Interviewer: How does an antibody grip a site where acidic side chains crowd around a leucine and a proline on a loop? That is the problem posed by this DUF3224 domain-containing protein from Streptomyces.

The target sequence is: MANLHLKTLKCIETEDWVGNDDPKLAVNGQNILLPSMGGGQKYAIDEYHAFDGEVTITLHEADGLPGDRSDLLGSHTLTEEGSGILNFTKDGANYQLSYTLTRS

The starting Fv is: VH: EVQLQQSGAELVRPGASVKLSCTTSGFNYEKLVVHWVKQRPEQGLEWIGRLKFRSGGTKYDPKFQGKATITVDTSSNTAYLHLSSLTSEDTAVYYCDGYDLELERQYWGPGTSVTVSS VL: DIVMTQSPSSLTVTTGEKVTMTCKSSQSLLDKPFGENYLTWYQQKPGQSPKLLIYWASTRDSGVPDRFTGSGSGTDFTLSISGVQAEDLAVYYCQNNLKGLATFGAGTKLELK

The two are predicted to dock like this:
């Protein structure tokens, strides 16, 4: 069994051309509620997610269509212990997610 | 108790412009996205674009760039669809819908009929 | 552009029958990292605004009866109505919302004998 600690999401540059993004972060498909975010803003997530094997982390930008996951900004699959920063840079966006992964 | 009210039917001549309104109430405006959808009698539904209510940020289907402009007046909680250089192809019912990003709920307006007649 | 093709264009059935209609997309609607298909079904009854029925190909919206079943993945999708009722008279539209843009199919009109 492993634990993923999601620390801080930093928006460096939004995907939307005008205004803030509505990011949707998911851990193995499970959504994490986030505020609207603009360039230079940080959001402290501070959540722990238990999983077996590997974990996939995705970030999408919501456009208010049903299902509300429209634009994939990036995807990462993690298996190894450690700390780091995940970059989400598709479609002109630039987000950074700090994390720590531990195994017991 | 959320509501969307749309402006009344429009009868307009080719080459004119029209401004359709979608007045909202009861929404969490930090999380409201307003969409506009066109429905011609012969051709089902077409998505025009959306506006994020608080920021004014817009996105459009490329087919409507240059034809449609979506704006907002936050003091009256009203979104607008501006249509320019009207032709017979613009004769349609135009719906607004409101989507709450937090509740993940969709609410439709009743539609506004636009008739372009020479 | 993603093209959505619905068939048949219309169906005529008797109440209590099962109906099946299809929607095909020109590109896969599966978001592989997320694992869901960005395919939505709408119902529009005569004189009414569209109503959301199903999203993610198979997830019913709140309050939608179980007789409505969505299925399929990738490019091929199906809406089935088991035990059609009189109030199901409508046009049914599929919609993709991949990449933050929405495209509707031309619709399937359901008529009762």
């Amino acid at each position: 069994m492993a634990n993923l600690h999601l620390k801080t999401l930093k928006c460096i540059e939004t995907e939307d051309w005008v205004g803030n993004d509505d990011p949707k972060l998911a851990v193995n498909g499970q959504n994490i509620l986030l505020p609207s975010m603009g360039g230079g803003q940080k959001y402290a997530i501070d959540e722990y997610h238990a999983f077996d094997g590997e974990v996939t982390i995705t970030l999408h930008e919501a456009d208010g269509l049903p299902g509300d996951r429209s634009d994939l900004l990036g995807s990462h699959t993690l298996t190894e212990e450690g700390s780091g920063i995940l970059n989400f840079t598709k479609d002109g966006a630039n987000y950074q997610l700090s994390y720590t992964l531990t195994r017991s | 108790e959320v509501q969307l009210q749309q402006s009344g039917a429009e009868l307009v001549r080719p080459g004119a412009s029209v401004k359709l309104s979608c007045t909202t109430s009861g929404f969490n405006y930090e999380k409201l996205v307003v969409h506009w959808v066109k429905q011609r009698p012969e051709q089902g539904l077409e998505w025009i674009g959306r506006l994020k209510f608080r920021s004014g940020g817009t996105k459009y289907d490329p087919k409507f760039q240059g034809k449609a402009t979506i704006t907002v007046d936050t003091s009256s909680n009203t979104a607008y669809l501006h249509l320019s250089s009207l032709t017979s192809e613009d004769t349609a019912v135009y719906y607004c819908d409101g989507y709450d990003l937090e509740l993940e709920r969709q609410y439709w307006g009743p539609g506004t009929s636009v008739t372009v007649s020479s | 552009d993603i093209v959505m093709t619905q068939s048949p264009s219309s169906l005529t059935v008797t109440t209590g029958e099962k109906v099946t209609m299809t929607c095909k997309s020109s590109q896969s609607l599966l978001d592989k990292p997320f694992g869901e298909n960005y395919l939505t079904w709408y119902q529009q009854k005569p004189g009414q605004s569209p109503k959301l029925l199903i999203y993610w190909a198979s997830t019913r919206d709140s309050g939608v009866p179980d007789r409505f079943t969505g299925s399929g993945s990738g490019t091929d999708f199906t809406l089935s109505i088991s035990g059609v009722q009189a109030e199901d008279l409508a046009v049914y539209y599929c919609q993709n919302n991949l990449k933050g843009l929405a495209t509707f199919g031309a619709g399937t009109k359901l008529e009762l004998k």

Designer: It has to accommodate both charged and greasy surfaces. All structures and binding effects here are computed, not measured, and may be mistaken. Numbering runs sequentially along each chain.

Interviewer: Heavy-chain V33 in CDR-H1 touches target G64, while K52 in CDR-H2 forms salt bridges with target D16, D22 and E61. What affinity change is expected for V33->S/K52->N?

Designer: A decrease, so the starting design remains the parent sequence. No reliable pose emerges. Losing the lysine's charge is a plausible cause, but neither mutation is tested alone.

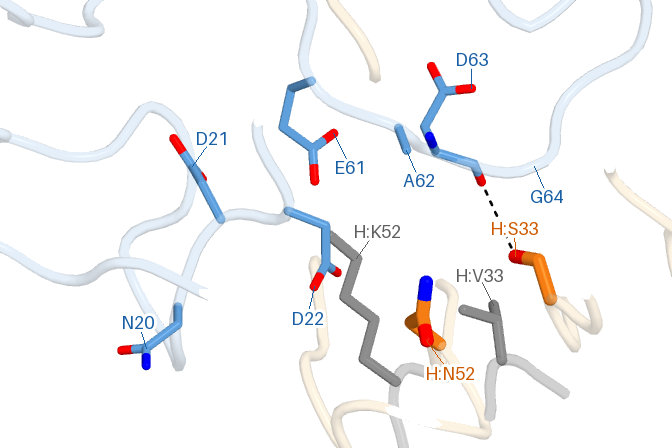
Heavy-chain V33->S/K52->N, with old side chains gray, new ones orange, and target residues, including D22, E61 and G64, blue. Only one of the repeated predictions is pictured each time, with dashes for its possible hydrogen bonds; the text counts only contacts that most of the models share.

Interviewer: In CDR-L3, light-chain N97 touches target L65 and hydrogen-bonds to the target's P66 backbone. True or false: N97->V strengthens predicted binding.

Designer: True, and it is kept. Valine rests against target L65 and D68. A nonpolar neighbour probably suits that leucine well enough to outweigh the lost hydrogen bond.

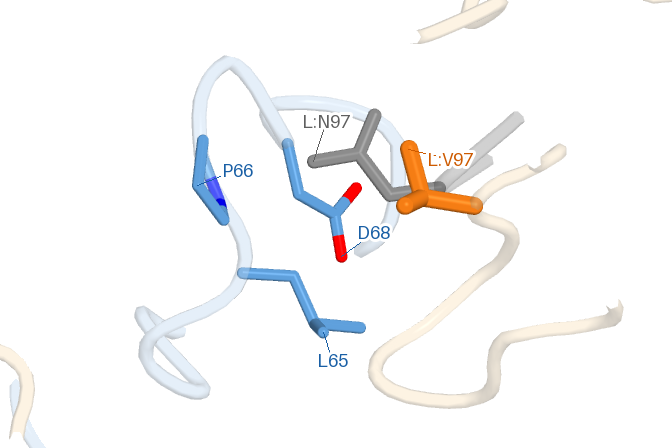
Light-chain N97->V with target L65, P66 and D68.

Interviewer: Heavy-chain S55 in CDR-H2 touches target G19. Would S55->N bind better or worse than the parent sequence?

Designer: Neither, by prediction, so serine stays. Asparagine finds no lasting contact, while neighbouring heavy-chain R54 engages target N20 and D22, perhaps compensating.

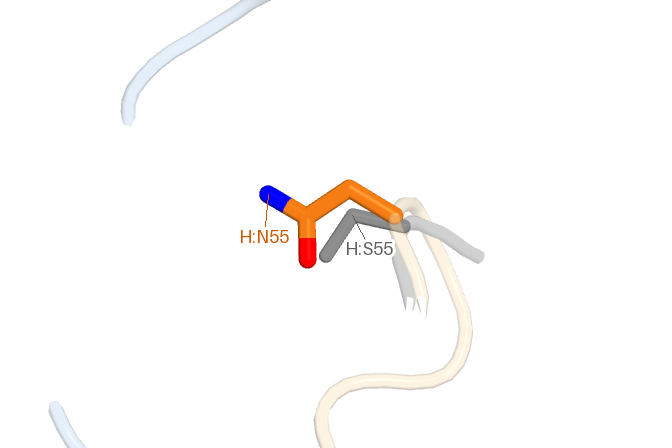
Heavy-chain S55->N, with the earlier binder laid onto the new pose.

Interviewer: Heavy-chain S55->D/E102->Q changes that serine and a CDR-H3 glutamate lying against target L33. What is the expected affinity change?

Designer: None to speak of, and neither is kept. Aspartate only grazes target V18 through N20. Glutamine preserves the L33 contact, which apparently needs no charge.

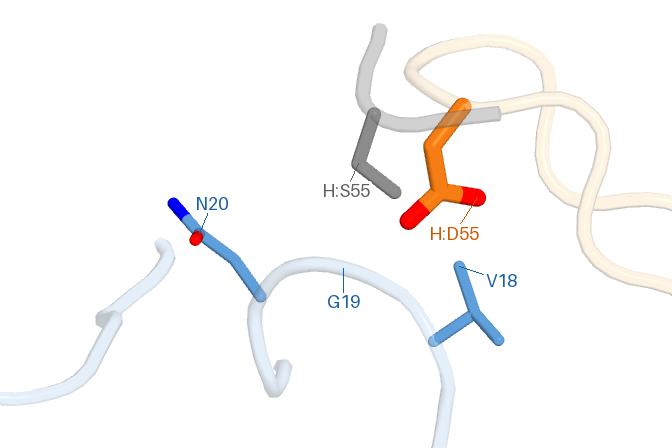
Heavy-chain S55->D with target V18, G19 and N20.

Interviewer: Light-chain framework Y55 brushes target P66 and G67. True or false: Y55->D improves binding.

Designer: False; predicted binding weakens, so tyrosine stays. The pose is uncertain, but another carboxylate may be unwelcome beside this acidic loop.

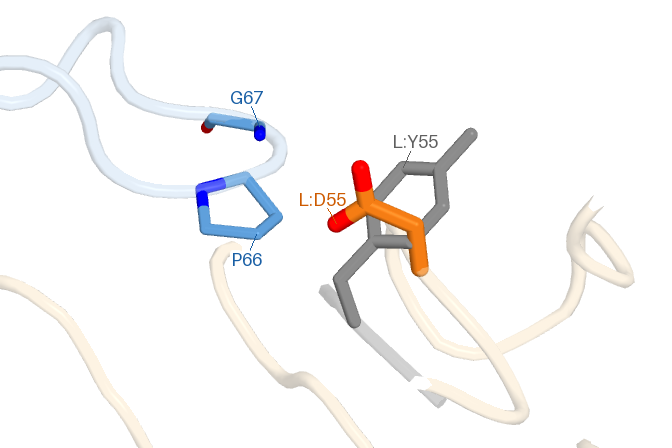
Light-chain Y55->D with target P66 and G67.

Interviewer: Light-chain F34 in CDR-L1 contacts target G29 and T58, and light-chain L98 in CDR-L3 grazes target S70. Would F34->W/L98->F bind better or worse?

Designer: Better, as modelled, and both carry forward. Tryptophan additionally reaches target N28, T56 and R69, while phenylalanine settles against S70. The larger side chains probably bury more surface, though their contributions cannot be separated.

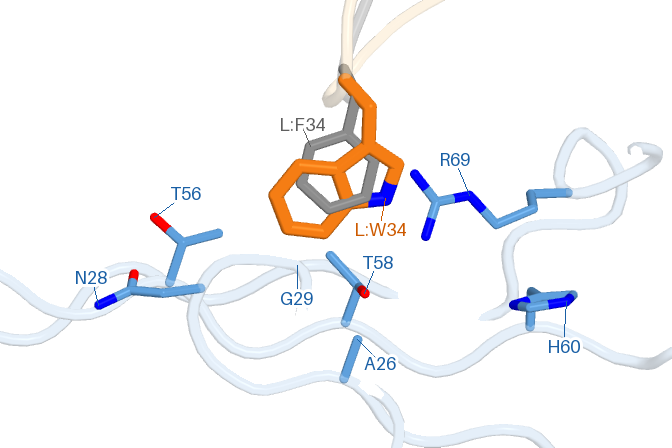
Light-chain F34->W with target residues including G29, T58 and R69.

Interviewer: Heavy-chain H35 in CDR-H1 touches target G64 and L65, hydrogen-bonding to the glycine's backbone. How is H35->T expected to change affinity?

Designer: It increases, and threonine joins the parent sequence. It makes no steady contact itself, but heavy-chain W47 now meets target L65, and heavy-chain R50 bonds to the target's D63 backbone. Any benefit seems indirect and may depend on the surrounding residues.

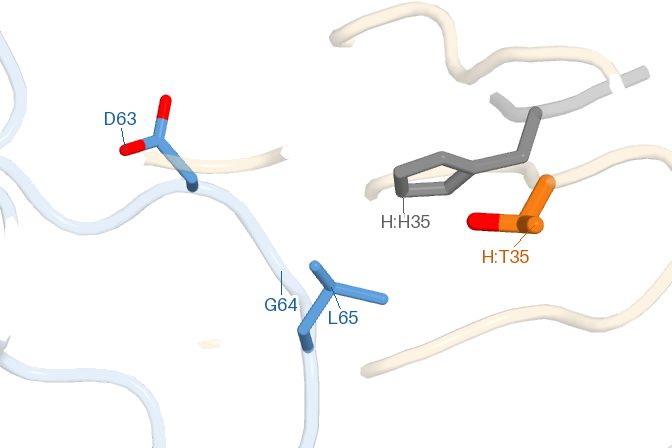
Heavy-chain H35->T with target D63, G64 and L65.

Interviewer: In CDR-L1, light-chain Y38 lies along target G67 through S70, and light-chain T40 skims target P66. True or false: Y38->H/T40->D strengthens binding.

Designer: False; predicted binding falls, and both are dropped. Histidine loses the G67 contact, while aspartate still only skims P66. The smaller ring, the added negative charge, or both could be responsible.

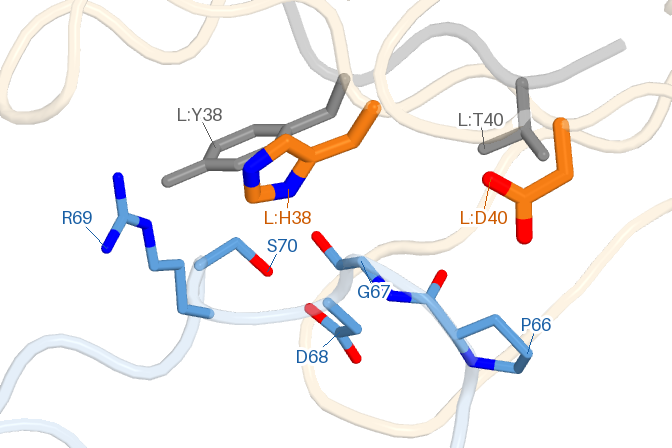
Light-chain Y38->H/T40->D with target P66 through S70.

Interviewer: Heavy-chain T35 has no regular partner, and light-chain P33 in CDR-L1 touches target T58. Would T35->V/P33->F bind better or worse than the parent sequence?

Designer: Better, by prediction, and both are kept. Valine just brushes target G64, while phenylalanine spans target T58, L72 and S75. Covering that uncharged patch may help, but the phenylalanine does not arrive alone.

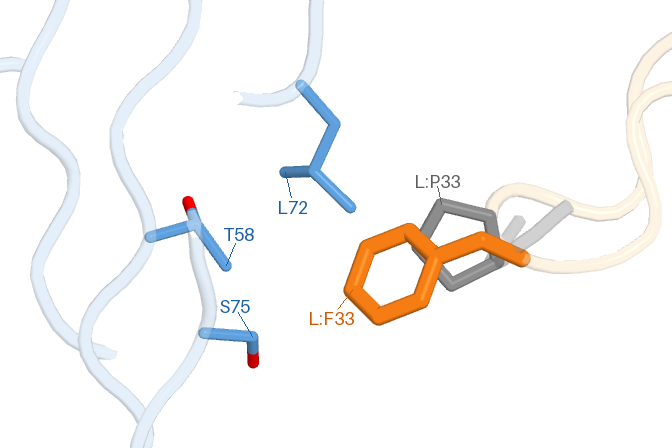
Light-chain P33->F with target T58, L72 and S75, the earlier binder laid onto the new pose.

Interviewer: Heavy-chain Y99 in CDR-H3 rests on target G64 and P66. Light-chain K99 in CDR-L3 pairs with target D91, and its backbone bonds to target D68 and S70. What affinity change is expected for Y99->Q/K99->I?

Designer: A large decrease, so neither is kept. No dependable pose is available. Removing aromatic packing and a salt bridge together could explain it, with each share unknown.

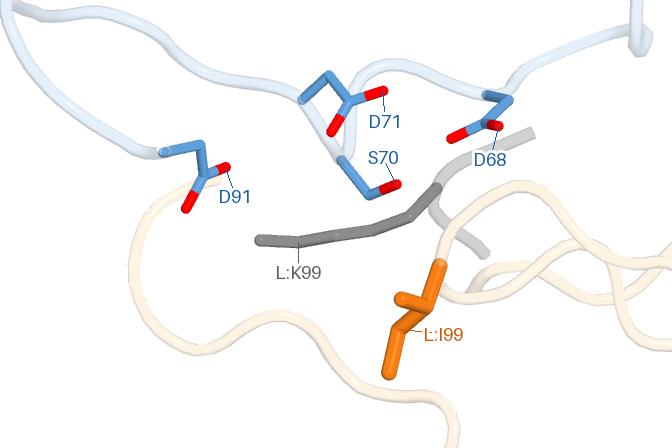
Light-chain K99->I, laid onto the earlier pose, with target D68, S70, D71 and D91.

Interviewer: Heavy-chain G57 in CDR-H2 grazes target V18. Light-chain W56 in CDR-L2 contacts target G67 and R69, bonding to the G67 backbone. True or false: G57->V/W56->N tightens binding.

Designer: False; predicted binding is essentially unchanged, and the parent sequence stands. Valine makes only glancing contacts. Asparagine loses R69 but retains the hydrogen bond, suggesting the large ring is dispensable.

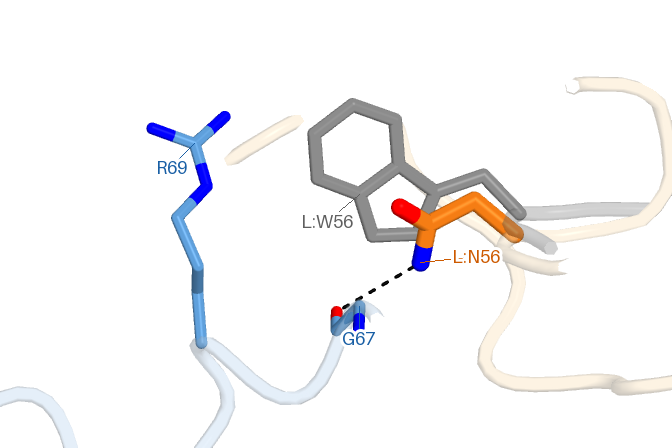
Light-chain W56->N with target G67 and R69.

Interviewer: The backbone of light-chain G100 in CDR-L3 hydrogen-bonds to target D68. Would G100->W bind better or worse?

Designer: Far worse, as modelled, so glycine stays. Tryptophan scarcely reaches target L65, and both this position and light-chain K99 lose their backbone bonds to D68. The bulk probably distorts a closely fitted loop.

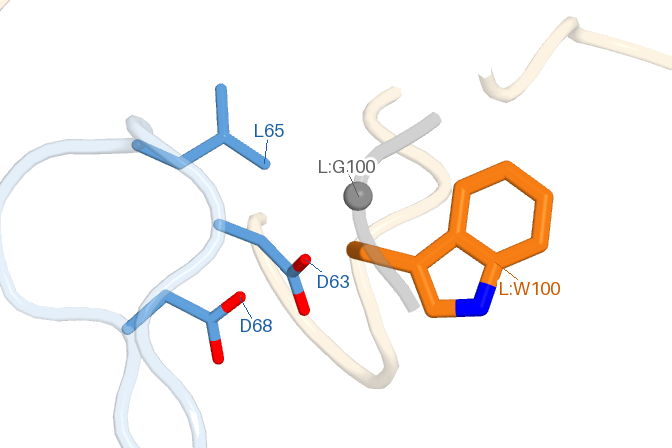
Light-chain G100->W with target D63, L65 and D68.

Interviewer: Heavy-chain E104 in CDR-H3 forms a salt bridge with target K24, and light-chain D31 in CDR-L1 brushes target R69 and S70. What is the expected affinity change for E104->D/D31->L?

Designer: Little or none, and the variant is set aside. The shorter acid still reaches K24. Leucine contacts S70, but light-chain Y38 and K99 each lose a hydrogen bond, possibly cancelling any gain.

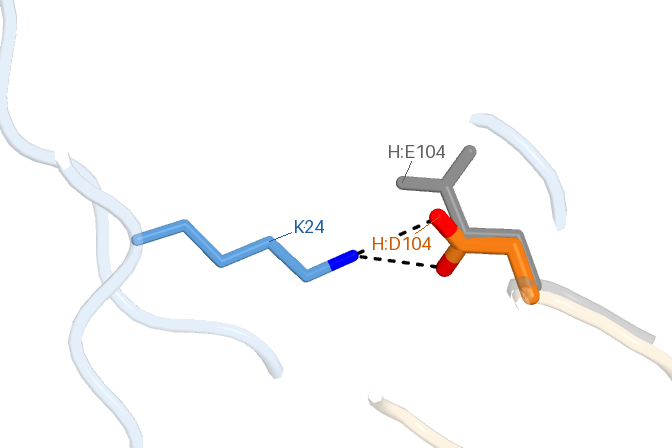
Heavy-chain E104->D with target K24.

Interviewer: Light-chain F33 covers target T58, L72 and S75. True or false: F33->Y strengthens binding.

Designer: False; predicted binding weakens, so phenylalanine remains. Tyrosine keeps those contacts and adds a hydrogen bond to S75, but light-chain E36 loses its salt bridge with target R69. The new bond may not repay that loss and the cost of stripping water from the hydroxyl.

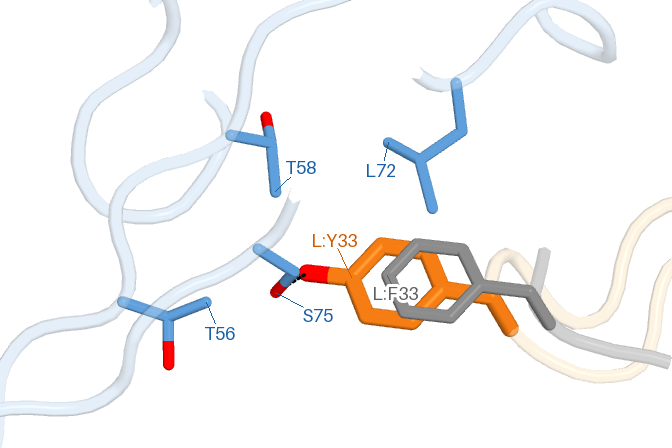
Light-chain F33->Y with target T56, T58, L72 and S75.

Interviewer: Heavy-chain V35 only grazes target G64. Would V35->H, restoring the original residue, bind better or worse?

Designer: About the same, by prediction, so valine stays. Histidine regains its G64 backbone bond and touches target L65, while heavy-chain W47 loses that leucine. This looks like an even trade here, so the contacts do not fully explain the earlier gain from replacing histidine.

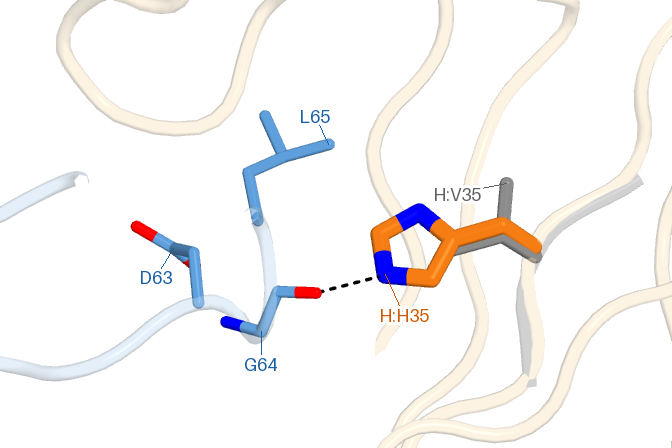
Heavy-chain V35->H with target D63, G64 and L65.

Interviewer: Heavy-chain F53 in CDR-H2 has no persistent target contact. What affinity change is expected for F53->L?

Designer: None of note, and it is not kept. Leucine also makes no lasting contact, which probably explains the indifference.

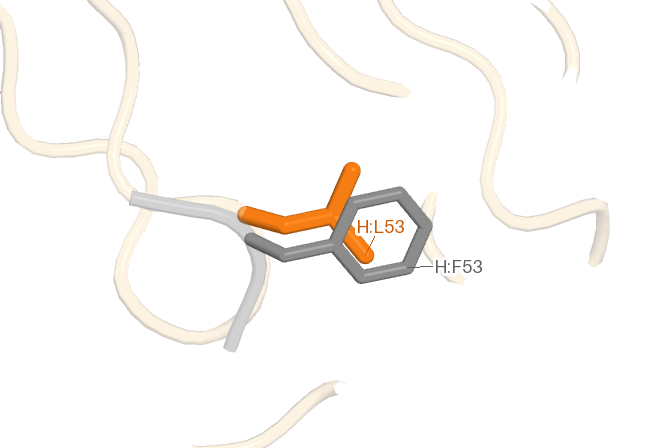
Heavy-chain F53->L in close-up.

Interviewer: Which design comes out best overall?

Designer: The one with heavy-chain H35->V and light-chain P33->F/F34->W/N97->V/L98->F. It is predicted to bind far better than the start, with moderate confidence in the modelled interface.

Its sequence is: VH: EVQLQQSGAELVRPGASVKLSCTTSGFNYEKLVVVWVKQRPEQGLEWIGRLKFRSGGTKYDPKFQGKATITVDTSSNTAYLHLSSLTSEDTAVYYCDGYDLELERQYWGPGTSVTVSS VL: DIVMTQSPSSLTVTTGEKVTMTCKSSQSLLDKFWGENYLTWYQQKPGQSPKLLIYWASTRDSGVPDRFTGSGSGTDFTLSISGVQAEDLAVYYCQNVFKGLATFGAGTKLELK

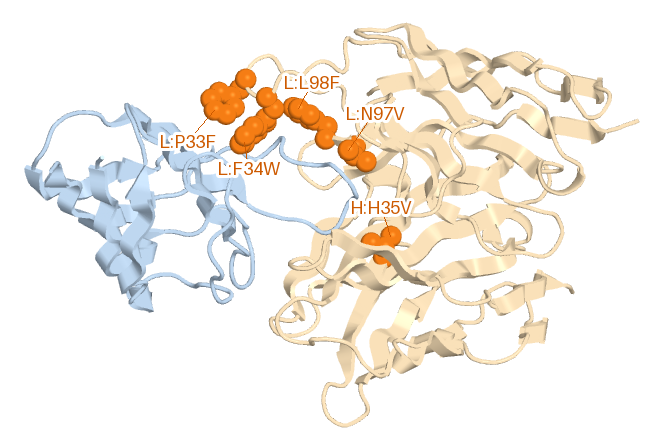
The final complex, with the target pale blue, the binder pale orange, and side chains that differ from the start as orange spheres.

Interviewer: What does this target want from a binder?

Designer: The predictions favor nonpolar and aromatic packing along the target's G64 to S70 loop, supplied by heavy-chain Y99 and light-chain Y38, V97 and F98. Light-chain F33 and W34 extend that cover over target T58 and L72.

They also favor complementary charges: heavy-chain R50, K52 and K59 against the acidic cluster around target D63, light-chain K99 against target D91, and an acid at heavy-chain 104 against target K24.

They argue against bulk at light-chain G100, aspartate at light-chain 55 and a hydroxyl on light-chain F33. Less certainly, since those mutations come in pairs, they discourage replacing heavy-chain K52 or Y99, or light-chain Y38 or K99. An extra hydrogen bond alone does not promise better predicted binding.